# Fitting a nanobody to acylphosphatase

An aspartate at the end of a helix, just before a proline-rich loop, marks this site on acylphosphatase from Sphingomonadales. The structures here are computed, and each substitution's effect is inferred from how a model rates the interface, without any measurement.

Target: MARRSRPGGPTARHLIIHGRVQGVFFRDWTVDTAASLGVSGWVRNLPDGTVEAHLEGELHNVDRMIAALHDGPPRAQVERIEQRDIAAERLSGFKRC

Starting nanobody: QWQLVESGGGLVQAGGSLRLSCTASGFTVSTHSMGWYRQTAGNEREWVAFITRDGKELYADSVEGRFTISRDNAKNTVYLQMNSLKPEDTAVYYCAALLRPRGSSAAVFYWGQGTPVTVSS

That aspartate, target Asp71, meets all three of the nanobody's binding loops, CDR1, CDR2 and CDR3. Each round alters the baseline, the best nanobody so far, and only a variant that comes out ahead replaces it. Numbering is sequential along each chain.

## Round 1: Pro101Arg

Binder Pro101, in CDR3, has no steady target contact. What does arginine do here?

Result: The variant comes out ahead in the prediction, and Arg101 is carried forward. It only grazes target Ser36, while binder Ser105 loses its hydrogen bond to target Asp32, so the contacts do not explain the gain.

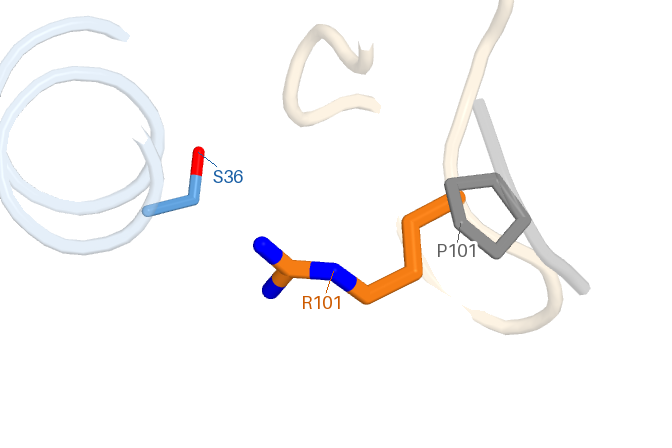
Pro101Arg, with the old side chain gray, the new one orange and target Ser36 blue. The close-ups each come from a single predicted structure, whose polar contacts are dashed; the description keeps to bonds found in a majority of the models.

## Round 2: Ser33Asn and Ser105Ala

Ser33 in CDR1 hydrogen-bonds to target Asp71, and the backbone of CDR3's Ser105 bonds to target Trp29. What if both serines change?

Result: The pair comes out far behind, with no reliable binding pose. This round cannot separate the two substitutions.

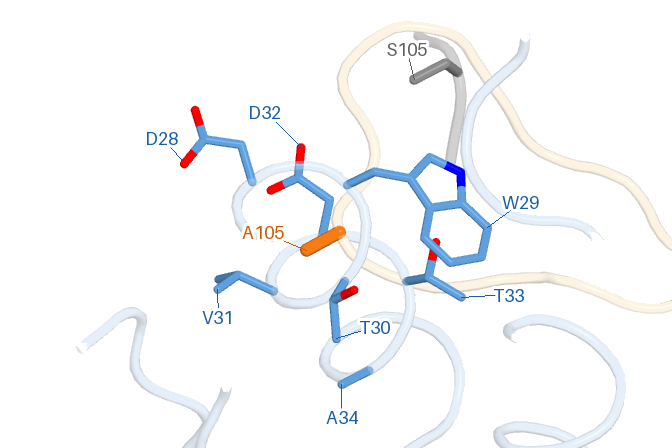
Ser105Ala, overlaid on the earlier pose, beside target residues Asp28 through Ala34.

## Round 3: Asp54Lys

Asp54 in CDR2 hydrogen-bonds to target Gln77. Does reversing its charge matter?

Result: The prediction is about level, so Asp54 stays. Lys54 rests against Gln77 instead, suggesting that neither the hydrogen bond nor the negative charge is essential.

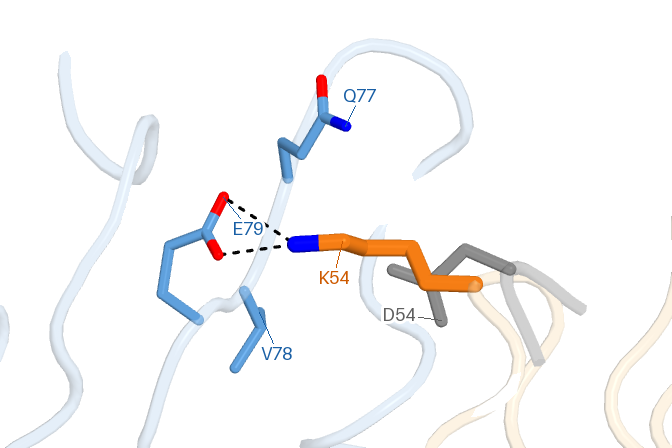
Asp54Lys beside target Gln77, Val78 and Glu79.

## Round 4: Ala107Ser

In CDR3, Ala107 makes backbone hydrogen bonds to target Thr33 and Ser36. What does adding a hydroxyl do?

Result: Serine comes out behind. It keeps those bonds and adds packing and a hydrogen bond with target Trp29, while binder Ser105 switches from Trp29 to target Asp32. That rearrangement, or the cost of drawing a hydroxyl out of water, may outweigh the new contacts.

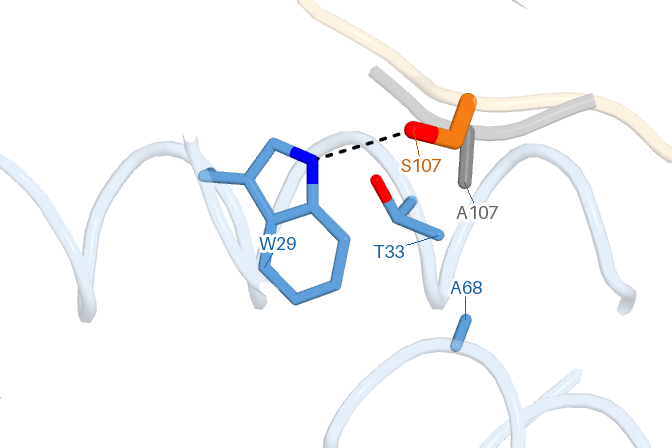
Ala107Ser with target Trp29, Thr33 and Ala68.

## Round 5: Arg53His and Phe109Glu

Arg53 in CDR2 forms a salt bridge with target Asp71 and hydrogen-bonds to the backbone of Asp71, Pro73 and Ala76. Phe109 in CDR3 lies against target Leu37 and Arg64. How do histidine and glutamate compare?

Result: Together they fall far behind, and the model cannot place the binder confidently. Lost charge pairing, lost nonpolar packing or both could be responsible.

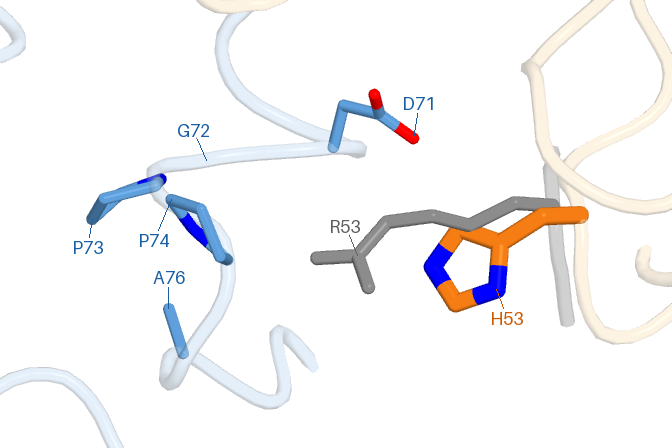
Arg53His, overlaid on the earlier pose, near target Asp71, Pro73 and Ala76.

## Round 6: Lys56Trp

Lys56 in CDR2 hydrogen-bonds to the backbone of target Glu79. How does a large aromatic side chain fare?

Result: Tryptophan comes out far behind, leaving the pose uncertain. Its rigid ring probably cannot reach the target backbone as lysine's flexible arm does.

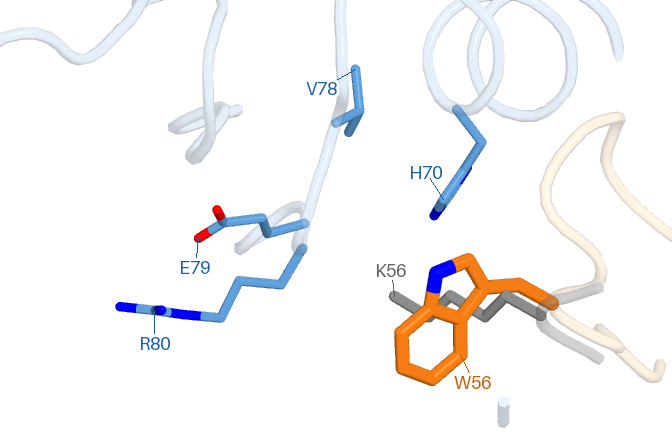
Lys56Trp with target His70, Val78, Glu79 and Arg80.

## Round 7: Ser33Asn

Binder Ser33 hydrogen-bonds to target Asp71. What happens with asparagine as the only change?

Result: The prediction puts it far behind, without a dependable pose. This substitution alone is enough to account for round 2, though Ser105Ala's effect remains unknown. Asparagine can donate hydrogen bonds but may be too large here.

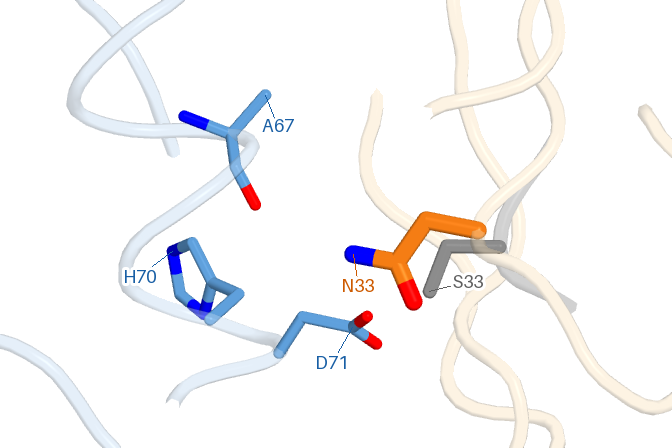
Ser33Asn, overlaid on the earlier pose, near target Ala67, His70 and Asp71.

## Round 8: Phe109Ile

Binder Phe109 sits against target Leu37 and Arg64. Can another hydrophobic residue take its place?

Result: Isoleucine lands far behind, and no trustworthy complex emerges. Hydrophobicity alone seems insufficient: a broad, flat ring may be needed to span the leucine and arginine.

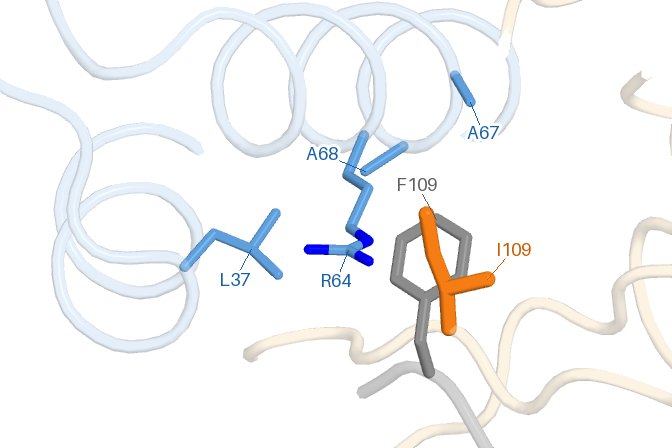
Phe109Ile with target Leu37, Arg64, Ala67 and Ala68.

## Round 9: Ser33Arg

Binder Ser33 bonds to the negatively charged target Asp71. What does a positive side chain do there?

Result: Arginine comes out far behind, with the binder's placement unresolved. As with asparagine, lack of room is a plausible cause, despite the complementary charge.

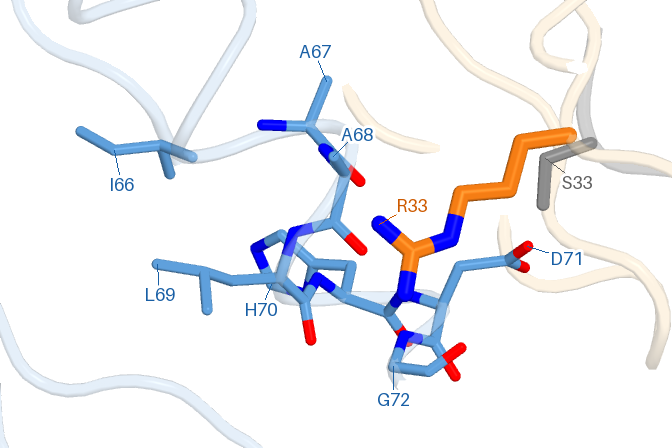
Ser33Arg, overlaid on the earlier pose, beside target residues Ile66 through Gly72.

## Round 10: Leu98Thr

Leu98 in CDR3 nestles against target Ala68 and Asp71. How does a smaller, more polar residue compare?

Result: This variant finishes far behind and yields no reliable pose. Threonine probably lacks the reach and nonpolar surface to cover this part of the helix.

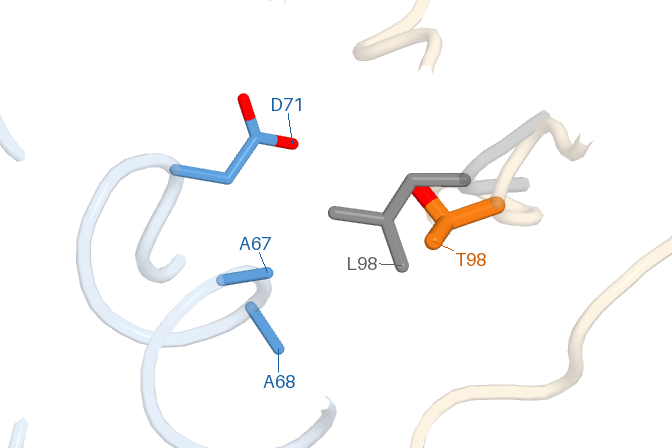
Leu98Thr, overlaid on the earlier pose, near target Ala67, Ala68 and Asp71.

## Round 11: Arg53Lys and Leu58Ile

In CDR2, Arg53 engages target Asp71 and the loop beyond it, while Leu58 touches target His70. What do two conservative substitutions do?

Result: They come out behind in the prediction. Lys53 still touches Asp71 and bonds to its backbone, but loses the salt bridge and the bonds to target Pro73 and Ala76. Ile58 keeps His70 and adds target Met1. The contacts point toward lysine as the cause, but neither change is tested alone.

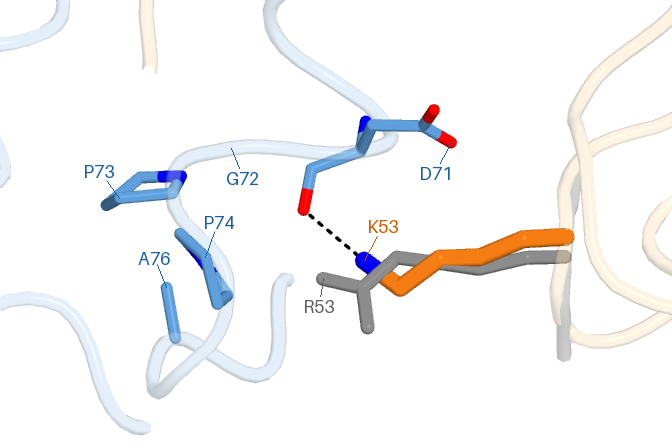
Arg53Lys near target Asp71, Pro73 and Ala76.

## Round 12: Phe109Val

Binder Phe109 covers target Leu37 and Arg64. How does compact valine fare?

Result: Valine comes out far behind, with no settled pose. Like isoleucine, it branches close to the backbone and probably cannot fill the ring's space.

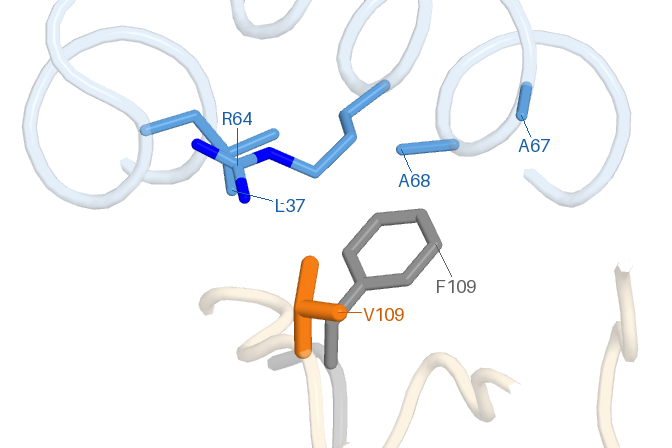
Phe109Val with target Leu37, Arg64, Ala67 and Ala68.

## Round 13: Ser105Gly

Binder Ser105 makes a backbone hydrogen bond to target Trp29. What if its side chain is removed?

Result: Glycine comes out ahead and joins the baseline. The bond persists, and binder Arg100, Ser104 and Ala106 gain packing against target Pro73, Asp32 and Thr33, respectively. Glycine's backbone freedom may let CDR3 settle closer.

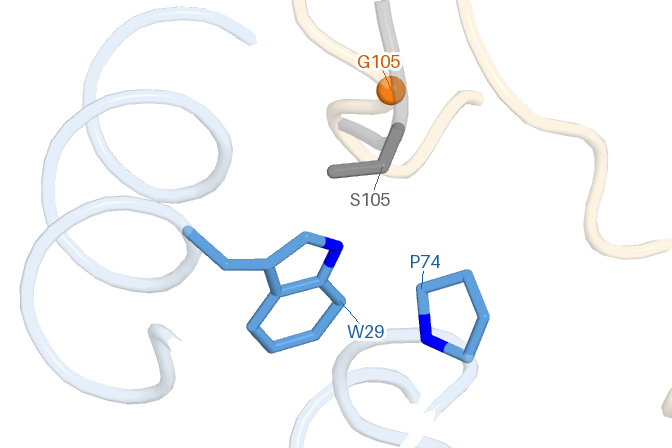
Ser105Gly with target Trp29 and Pro74.

## Round 14: Arg53Asn

Binder Arg53 now pairs with target Asp71 and bonds to the backbone of Asp71 and Pro73. Can a short, neutral amide serve?

Result: The prediction places asparagine far behind. It scarcely reaches Asp71, binder Arg100 loses its own salt bridge to that residue, and binder Ser104 loses its packing against target Asp32. As round 11 suggests, arginine's reach and forked, charged tip probably matter together.

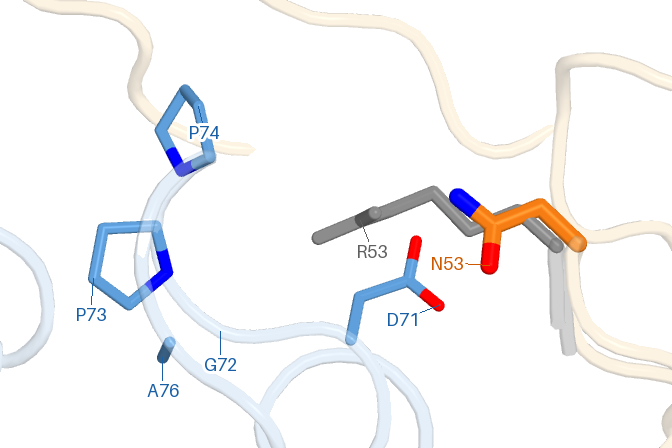
Arg53Asn near target Asp71, Pro73 and Ala76.

## Round 15: Leu99Arg and Ser104Thr

In CDR3, Leu99 has no consistent target contact, and Ser104 rests against target Asp32. What follows from changing both?

Result: The pair comes out ahead, and both are kept. Thr104 retains the packing and adds a hydrogen bond to Asp32, while Arg99 finds no steady partner on the target. Threonine's branch may help orient its hydroxyl, but the gain cannot be assigned to either substitution.

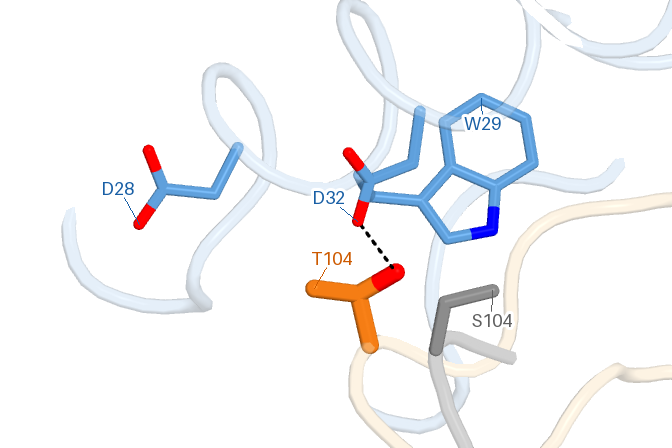
Ser104Thr with target Asp28, Trp29 and Asp32.

## Round 16: Tyr59Trp and Gly105Ala

Tyr59 in CDR2 just brushes target Met1, and binder Gly105 bonds through its backbone to target Trp29. What happens when both grow?

Result: The variant comes out far behind, its pose in doubt. Alanine may restrict the loop, or tryptophan may crowd its neighbors; neither effect is isolated.

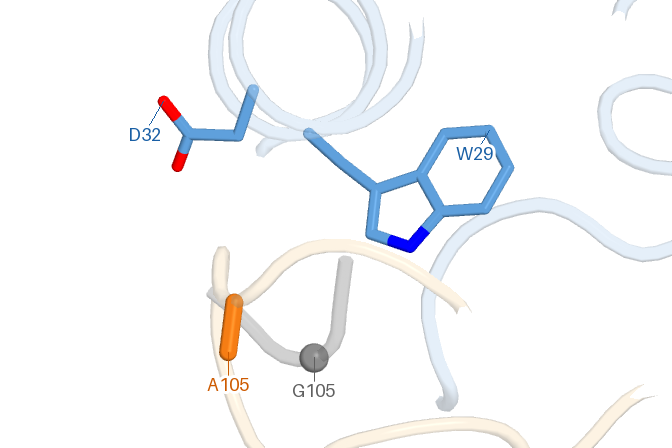
Gly105Ala with target Trp29 and Asp32.

## What this target wants

The best design carries Leu99Arg, Pro101Arg, Ser104Thr and Ser105Gly, all in CDR3. It comes out far ahead of the start, with a confidently predicted interface.

Final nanobody: QWQLVESGGGLVQAGGSLRLSCTASGFTVSTHSMGWYRQTAGNEREWVAFITRDGKELYADSVEGRFTISRDNAKNTVYLQMNSLKPEDTAVYYCAALRRRRGTGAAVFYWGQGTPVTVSS

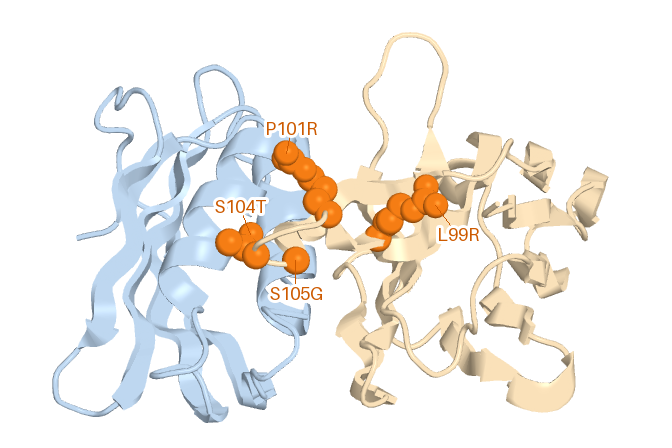
The final complex, with the target pale blue, the binder pale orange and side chains that differ from the start as orange spheres.

The predictions favor surrounding target Asp71 with the binder's small Ser33, nonpolar Leu98 and charged Arg53 and Arg100, both of which also bond to the backbone of the adjoining target loop. They favor aromatic Phe109 against target Leu37 and Arg64, and flexible Lys56 reaching the target strand at Glu79. Along the target helix from Trp29 to Ser36, the preferred binder has Gly105, Ala107 and Thr104, the last tested only alongside Arg99.

The changes to avoid, by these predictions, are enlarging binder Ser33, replacing Arg53, adding bulk at 56, putting polar residues at 98 or 107, and trading the ring at 109 for a branched chain. Binder position 54 appears more forgiving, and the modelled gains come from adjusting CDR3 while its anchoring side chains stay in place.